Student: The target is a YbjN domain-containing protein from Cellulomonas.

Target sequence: MGFFTKPDAAGAAAGPEPLSHERITAVLDARDMKYGVDDDGDIGGYWDGHLFYFFRIGGQQEYLQVRGRWNRKVGLDQYARVVDLVNTWNSEKLWPKGYVRAEDDVVGVYAEHTVDYEHGVTDQQIDLHLACGITTALSLFEQLDEAYPAEAALAKAEYESE

Starting binder: RRRLRDDWRRERRQESNKEKAFDMLFDNVADSSASPDITRLILDFIEDVGSRGNDDFRRAARNAYRRHKDRLSPRIRAAFAFLVRR

Computed backbone of the complex, before any changes:
Amino acid sequence: MGFFTKPDAAGAAAGPEPLSHERITAVLDARDMKYGVDDDGDIGGYWDGHLFYFFRIGGQQEYLQVRGRWNRKVGLDQYARVVDLVNTWNSEKLWPKGYVRAEDDVVGVYAEHTVDYEHGVTDQQIDLHLACGITTALSLFEQLDEAYPAEAALAKAEYESE
Amino acid sequence: RRRLRDDWRRERRQESNKEKAFDMLFDNVADSSASPDITRLILDFIEDVGSRGNDDFRRAARNAYRRHKDRLSPRIRAAFAFLVRR
């Protein structure tokens, strides 16, 4: 029993097509999601105060990467604890890939969901990739917010007052 | 290094983006666009989110579930009934 149907005579369904900037923004537009394009041409937006980017990477820009950054400000004295929380997450969850960086005066935490589309991608696959990449990153960040509730509350108050 | 402009950030601070991300997930499940295995992983993820103590995040998931509920199979609706019980 097949899992797909033939296109009808009125319109041929296109198979997977190359990943592109315009196809990513079209998905965001169809969902009425707020986003912008930065000076380097990268697509980004904010979810729960966290900055997300939707990168095309690889030699032919064939990899789609959803990358979020936890926006709560936690000092570097917490670095080891945050690494432990993120490592535990990675050991128990399939998505996202989490990692921790020491940045200037705060702990940076990133969540990434990256897939190779060198053989093409459908609009539905892009939509699912964005959905999974955003929501699983937000779940990791929510777990971090639970560990740092004062910092989360402060960041949310700043985000909402603007 | 910051890449996005401050005025763009102010325009993009609306809370609606969070609910729309959950709308994307439920829409993909309802359309059967994901494989059965991927659908199960999505459902496990949403259950984990709904069990957490963050009322704003759980509320976003609940609101999105309510918008898509009638399009979901009875099995999936049973799995997410907890989102609307309190």
């Amino acid at each position: 029993m097949g899992f797909f149907t033939k296109p009808d005579a009125a319109g041929a369904a296109a198979g997977p097509e190359p990943l592109s900037h315009e196809r990513i923004t079209a998905v965001l537009d169809a969902r009425d999601m707020k986003y912008g394009v930065d000076d380097d041409g990268d697509i980004g937006g904010y979810w729960d105060g966290h900055l997300f980017y939707f990168f095309r990477i690889g030699g032919q820009q064939e990899y789609l990467q959803v990358r979020g950054r936890w926006n709560r400000k936690v000092g570097l004295d917490q670095y080891a604890r945050v690494v432990d929380l993120v490592n535990t997450w990675n050991s128990e969850k399939l998505w996202p890939k989490g990692y921790v960086r020491a940045e200037d005066d705060v702990v940076g935490v990133y969540a990434e969901h990256t897939v190779d589309y060198e053989h093409g991608v459908t609009d539905q696959q892009i939509d699912l990739h964005l959905a999974c990449g955003i929501t699983t990153a937000l779940s990791l960040f929510e777990q971090l917010d639970e560990a740092y509730p004062a910092e989360a509350a402060l960041a949310k108050a700043e985000y909402e007052s603007e | 290094r910051r890449r996005l402009r401050d005025d763009w950030r102010r325009e993009r601070r609306q809370e609606s983006n969070k609910e729309k991300a959950f709308d994307m997930l439920f829409d993909n499940v309802a359309d059967s666009s994901a494989s059965p295995d991927i659908t199960r992983l999505i459902l496990d993820f949403i259950e984990d989110v709904g069990s957490r103590g963050n009322d704003d995040f759980r509320r976003a998931a609940r609101n999105a579930y309510r918008r898509h509920k009638d399009r979901l199979s009875p099995r999936i609706r049973a799995a997410f009934a907890f989102l609307v019980r309190r």

Tutor: Every outcome here is a prediction drawn from modeled target–binder complexes, and neither structures nor binding are measured.

Student: The first design makes the loop replacements E11P and Q14G. Binder E11 has no steady contact, and Q14 grazes target K34 and Y159. Is this variant predicted to bind more strongly?

Tutor: Yes, more strongly, and it becomes the baseline. P11 rests against target K34, G14 makes no lasting contact, and binder R10 gains a salt bridge to target E162. Rigid proline and flexible glycine may help the loop settle, though their contributions can't be separated.

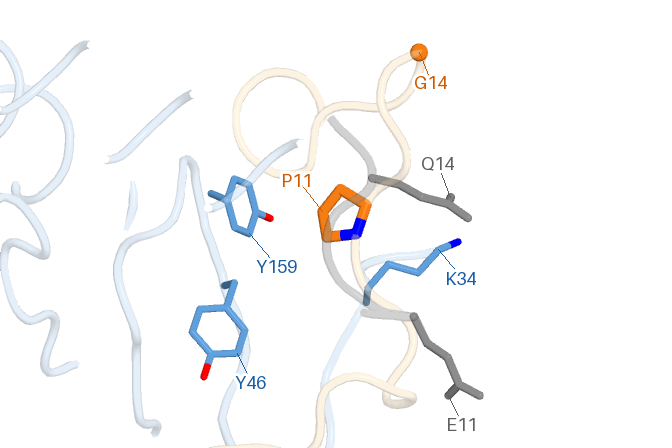
Q14G and E11P near target K34, Y46 and Y159, with old side chains gray, new ones orange and target residues blue. Throughout, dashed lines are the polar contacts of just the one model drawn; some don't hold up in repeat predictions, and the text doesn't count them.

Student: Next come R1V, R13N and N28L. In the binder's loop, R1 pairs with target D42 and touches F55 near the like-charged R67, while R13 brushes E160. In helix 1, N28 hydrogen-bonds to target D127 and lies against L128. Which way does predicted binding move?

Tutor: Sharply downward, with no reliable bound arrangement. Valine can't form R1's salt bridge, and leucine's side chain can't form N28's hydrogen bond, so either loss could contribute.

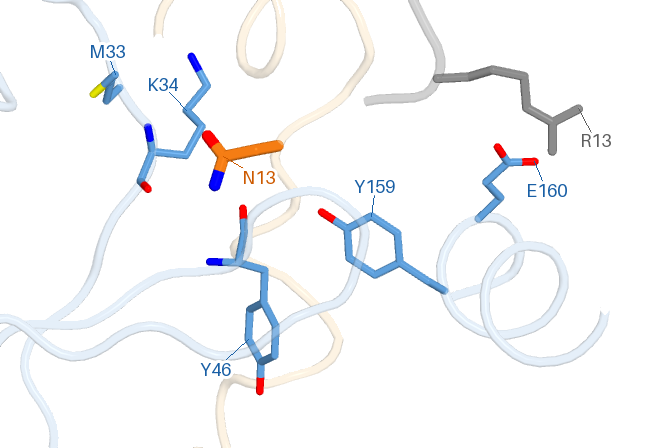
R13N on the earlier design's pose, near target K34, Y159 and E160.

Student: Now K20W with N28Q. In helix 1, K20 forms a salt bridge and a hydrogen bond with target D32 and touches M33, while N28 holds D127. Does this compromise modeled binding relative to the baseline?

Tutor: Yes, severely, and the model can't place the binder with confidence. Tryptophan removes the charge facing D32, and glutamine moves the amide a carbon farther out. Either might spoil the fit.

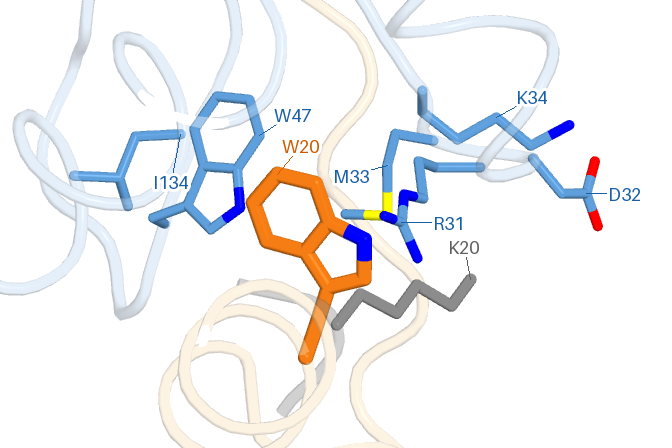
K20W beside target R31, D32 and M33.

Student: Take R3N, R9M and N28W. Binder R3 and R9 only skim target Y46 and Y35, respectively, and N28 meets D127 and L128. Does the predicted fit improve?

Tutor: No, modeled binding worsens. N3 touches target D38, and M9 grazes G36, G44 and Y46. W28 keeps the D127 hydrogen bond and L128 contact and reaches Q124, but binder A21 loses target I134, and L25 loses C132. The large ring may nudge helix 1 aside, although the loop replacements could also matter.

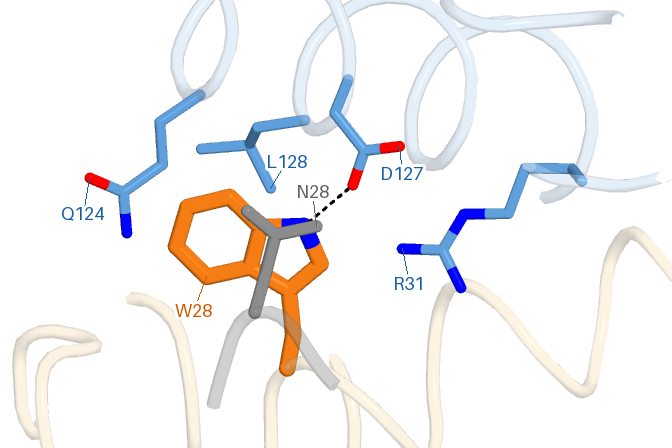
N28W among target Q124, D127 and L128.

Student: What about R10S, M24L and N28T? Binder R10 touches target Y46 and Y159 and pairs with E162. M24, in helix 1, nestles among target R31, M33, D127, L130 and A131, and N28 bonds to D127. Is stronger binding expected?

Tutor: No, it's predicted to be far weaker, without a dependable pose. Serine gives up the charge, while leucine and threonine have less reach than the residues they replace. The damage may be cumulative.

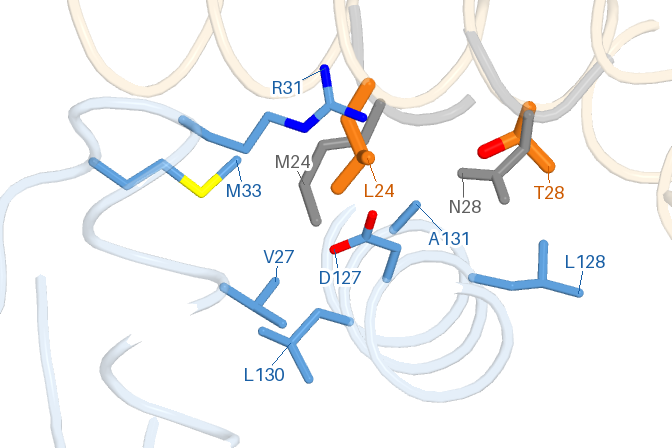
M24L and N28T near target M33, D127, L128 and L130.

Student: The next design has R2Y alone. Binder R2 makes a salt bridge to target D39 and a backbone hydrogen bond to Y53. In which direction does computed binding shift?

Tutor: Neither, to any clear degree. Y2 only brushes target R67 and Y110, while binder S33, I38 and L41 gain contacts elsewhere. R2's salt bridge appears dispensable, and the baseline stays.

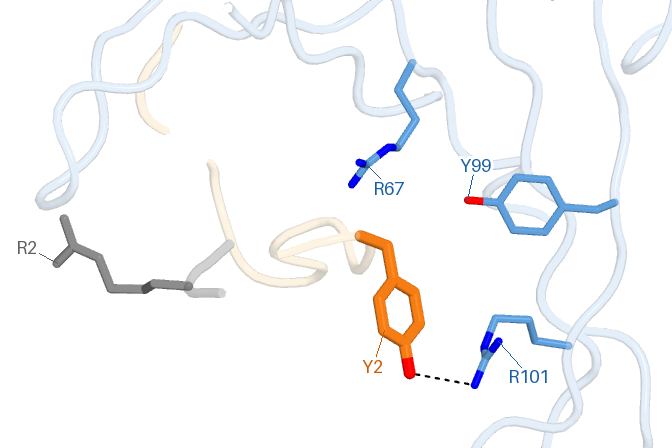
R2Y near target R67, Y99 and R101, with the old binder laid onto the new pose.

Student: Then E15D and N17P. Binder E15 grazes target K34. N17, early in helix 1, hydrogen-bonds to the backbone of target K34 and Y46, and both touches W47 and bonds to it through its own backbone. Does predicted binding suffer?

Tutor: Yes, it's weaker, and the pose is uncertain. Proline has neither a side-chain amide nor a backbone NH, so it probably can't sustain that network. E15D isn't tested separately.

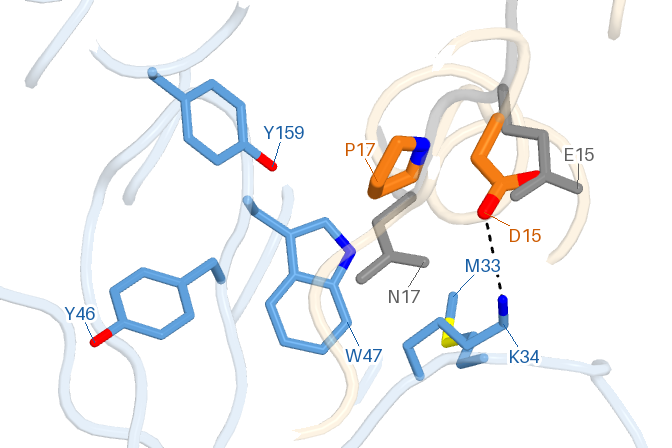
N17P and E15D near target K34, Y46 and W47.

Student: In helix 2, binder L41 leans on target L94. Does L41F improve complementarity in the model?

Tutor: No, predicted binding is about unchanged, so the baseline holds. F41 leans on the same leucine, with added contacts elsewhere from binder K18 and F57. Either hydrophobic side chain seems to serve.

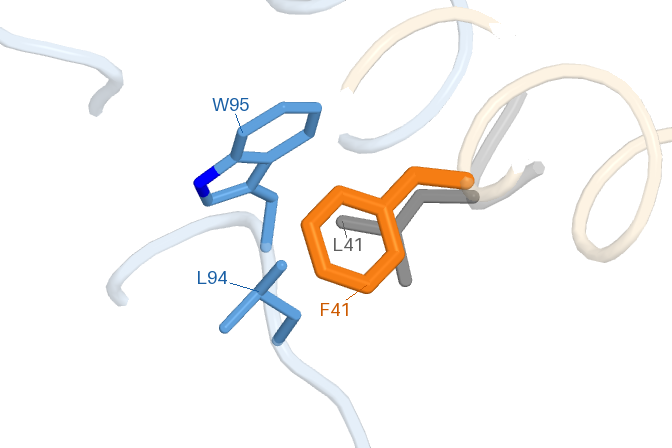
L41F beside target L94 and W95.

Student: Now M24L by itself, where the binder's methionine meets target R31, M33, D127, L130 and A131. Is this a stronger binder in the predictions?

Tutor: No, a weaker one. L24 keeps R31, D127 and A131 and adds V27, but loses M33 and L130. Binder W8 and L25 also shed contacts, despite gains elsewhere. Methionine's slender, flexible chain probably fits this pocket better than branched leucine, so hydrophobicity alone seems insufficient.

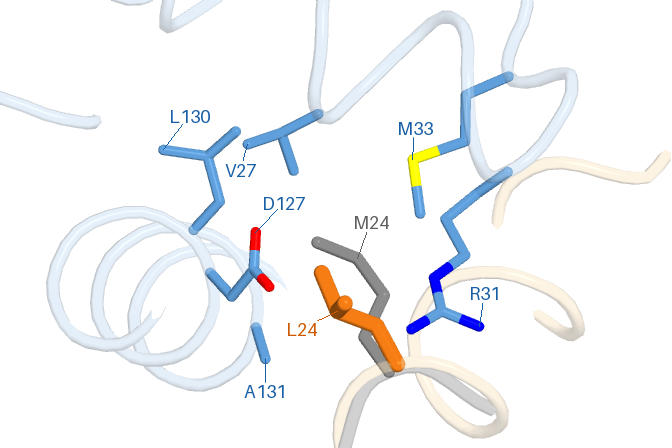
M24L among target V27, R31, M33 and L130.

Student: Another design pairs R9I with M24Y. Binder R9 just reaches target Y35, and M24 occupies that same pocket. Does modeled binding rise or fall?

Tutor: It falls steeply, and no convincing pose emerges. A rigid ring with a hydroxyl may be too bulky or polar for the pocket. That agrees with a preference for methionine, though R9I could share the responsibility.

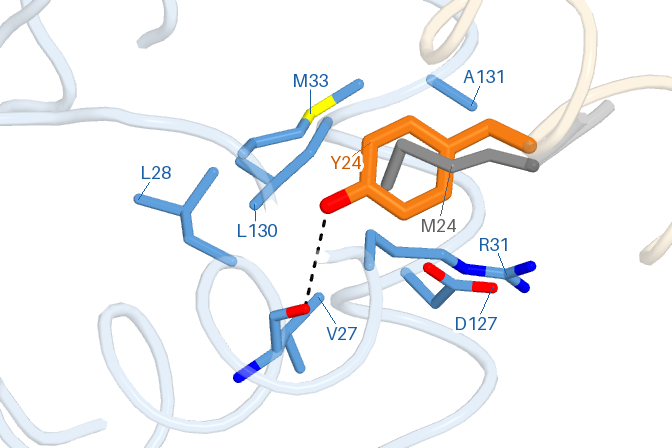
M24Y among target R31, M33, L130 and A131.

Student: Consider A34I, F45Q and D48W. Binder A34, in a loop, skims target L128. In helix 2, F45 lies on target T135, T136 and S139, and binder D48 pairs with target K93. Is predicted binding compromised?

Tutor: No, it roughly matches the baseline, which stays. I34 grazes target Q124 and L128. Q45 shifts to K93, L94 and W95, hydrogen-bonding to the backbone of the latter two, and W48 rests on W89 and Q143. The new contacts may offset the lost ones.

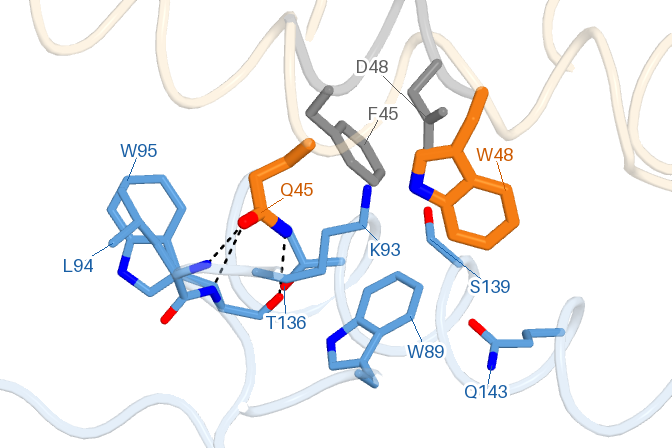
F45Q and D48W near target W89, K93, L94 and W95.

Student: And S33H with D48W? Binder S33, in a loop, brushes target Q124, and binder D48 has its K93 salt bridge. Does the modeled interface fit better?

Tutor: No, predicted binding is much the same, and neither replacement is kept. H33 settles against target Q124, and W48 against S139, E142 and Q143, while binder F45 loses target T135. Tryptophan finds different partners in the two designs, suggesting a permissive surface.

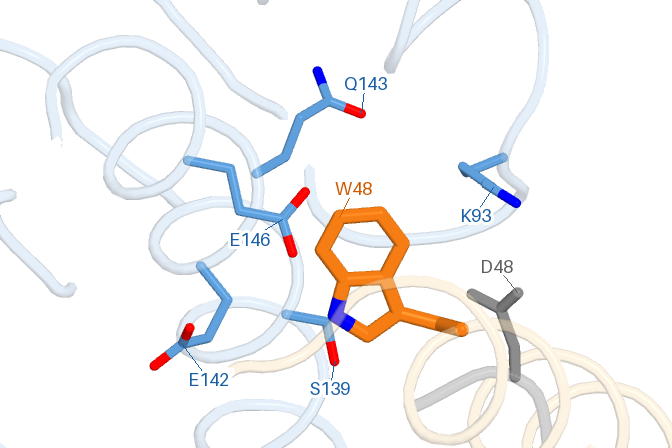
D48W near target K93, S139, E142 and Q143.

Student: Next are E15R, K18T and S32H. Binder E15 grazes target K34, K18 in helix 1 pairs with target D48 and touches L138, and S32 has no regular partner. Should we expect stronger binding?

Tutor: Yes, it's predicted to be stronger, and this is the new baseline. T18 hydrogen-bonds to the backbone of target D48, while R15 and H32 make no steady contacts. Binder R9 takes over target Y46 and E162 from R10. Threonine's short hydroxyl may suit that backbone, and added positive charge may suit the acidic target, but no replacement is isolated.

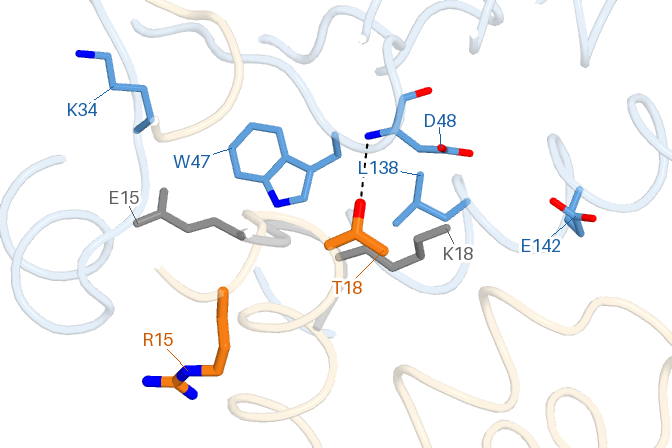
K18T and E15R near target K34, W47 and D48.

Student: Now K20M and F57M. Binder K20 bonds to target D32 and touches M33, while F57, in helix 3, rests on target L138 and E142. Which direction does the prediction take?

Tutor: Downward: modeled binding deteriorates. M20 still touches D32 and M33 but loses the salt bridge and hydrogen bond, and M57 keeps only L138. Losing either the charge or the broad ring could explain it.

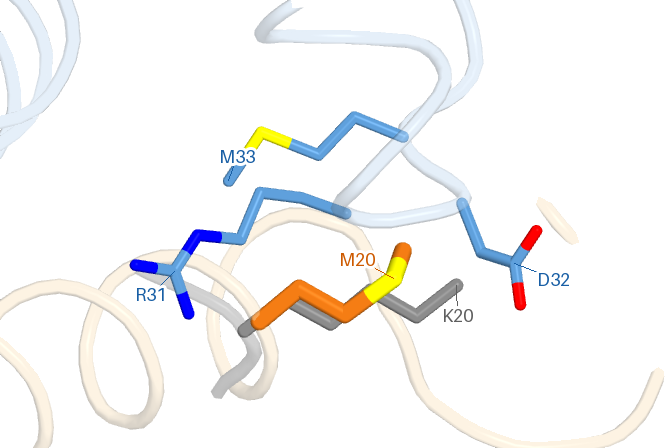
K20M beside target R31, D32 and M33.

Student: This design combines R2Y and L25Q. Binder R2 now pairs with target D38 and D40 and touches Y53. L25, in helix 1, lies on target A131, C132 and T135. Does this set predicted binding back?

Tutor: No, it comes out about level, and the baseline stands. Y2 spreads across target L51, Y53, R67, R69 and Y110, hydrogen-bonding to R67. Q25 loses C132 but hydrogen-bonds to T135 and the A131 backbone. Satisfying its amide may be what makes glutamine tolerable there.

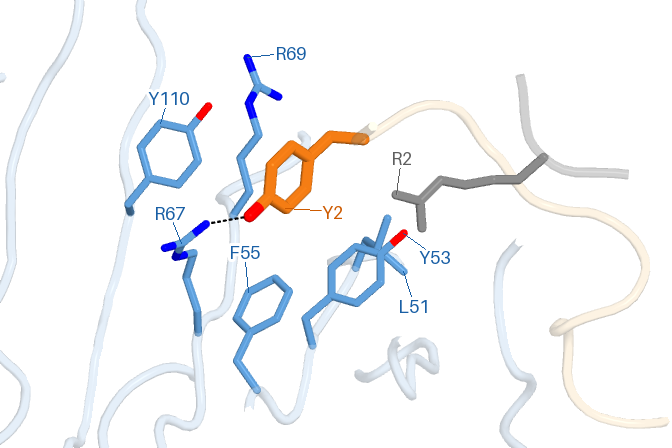
R2Y near target L51, Y53, R67 and Y110, with the old binder laid onto the new pose.

Student: In the binder's opening loop, L4 has only a glancing contact with target D38. Does L4F improve the computed complementarity?

Tutor: Yes, predicted binding improves greatly, making this the baseline. F4 lies against target L51 and Y53. Contacts also shift along the helices, with binder F22 gaining target T135 and L25 losing A131. The ring probably covers the hydrophobic strand surface better and anchors the loop, and here the gain belongs to a single replacement.

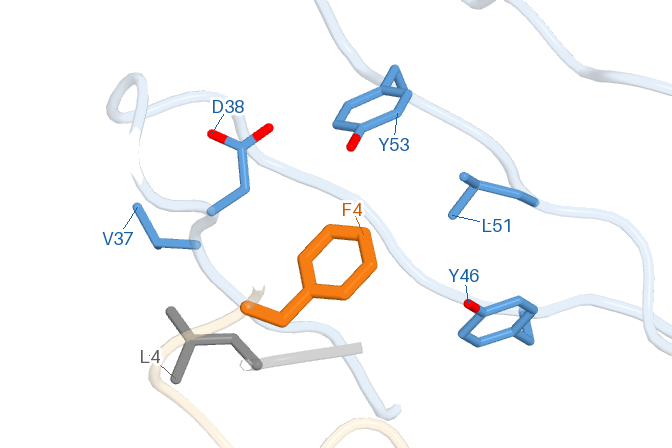
L4F near target D38, L51 and Y53.

Student: Take D27G and N28G in helix 1. Binder D27 forms a salt bridge with target R31, and N28 bonds to D127 and touches L128. Is this variant modeled as a stronger binder?

Tutor: No, far weaker. Neither glycine keeps a steady contact, and binder D48 also loses its salt bridge to target K93. Besides removing polar partners, adjacent glycines may loosen the helix.

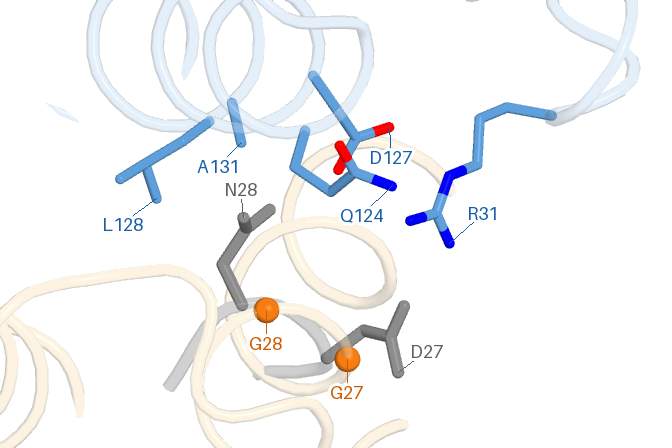
N28G and D27G near target R31, D127 and L128.

Student: Which design is best overall, and what does this target want?

Tutor: The best carries L4F, E11P, Q14G, E15R, K18T and S32H, and is predicted to bind far better than the start.

Final binder: RRRFRDDWRRPRRGRSNTEKAFDMLFDNVADHSASPDITRLILDFIEDVGSRGNDDFRRAARNAYRRHKDRLSPRIRAAFAFLVRR

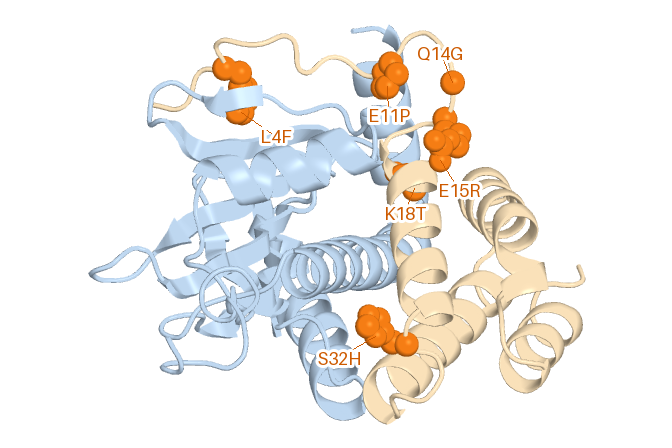
The whole final complex, with the target pale blue, the binder pale orange and side chains that differ from the start as orange spheres.

Tutor: The predictions favor an aromatic ring at binder position 4, against target L51 and Y53. Nearby, binder W8 lies across the strands around target Y35 and Y46, though it is never replaced. Proline at 11 with glycine at 14, and threonine at 18 with R15 and H32, are favored as groups.

Helix 1 appears to carry the most demanding contacts. The models favor binder N17's amide against the target backbone, K20's positive charge at target D32, flexible M24 reaching M33 and L130, D27's negative charge at R31, and N28's compact amide at D127. Only M24 is tested alone, but every design that changes any of these is predicted to bind worse. Binder F57 against target L138 and E142 also looks worth keeping, while positions 2, 25, 41, 45 and 48 seem more forgiving.

The predictions argue against proline or glycine at those helix 1 anchors, removing their charges, or swapping in branched or bulky side chains where the existing ones already fit.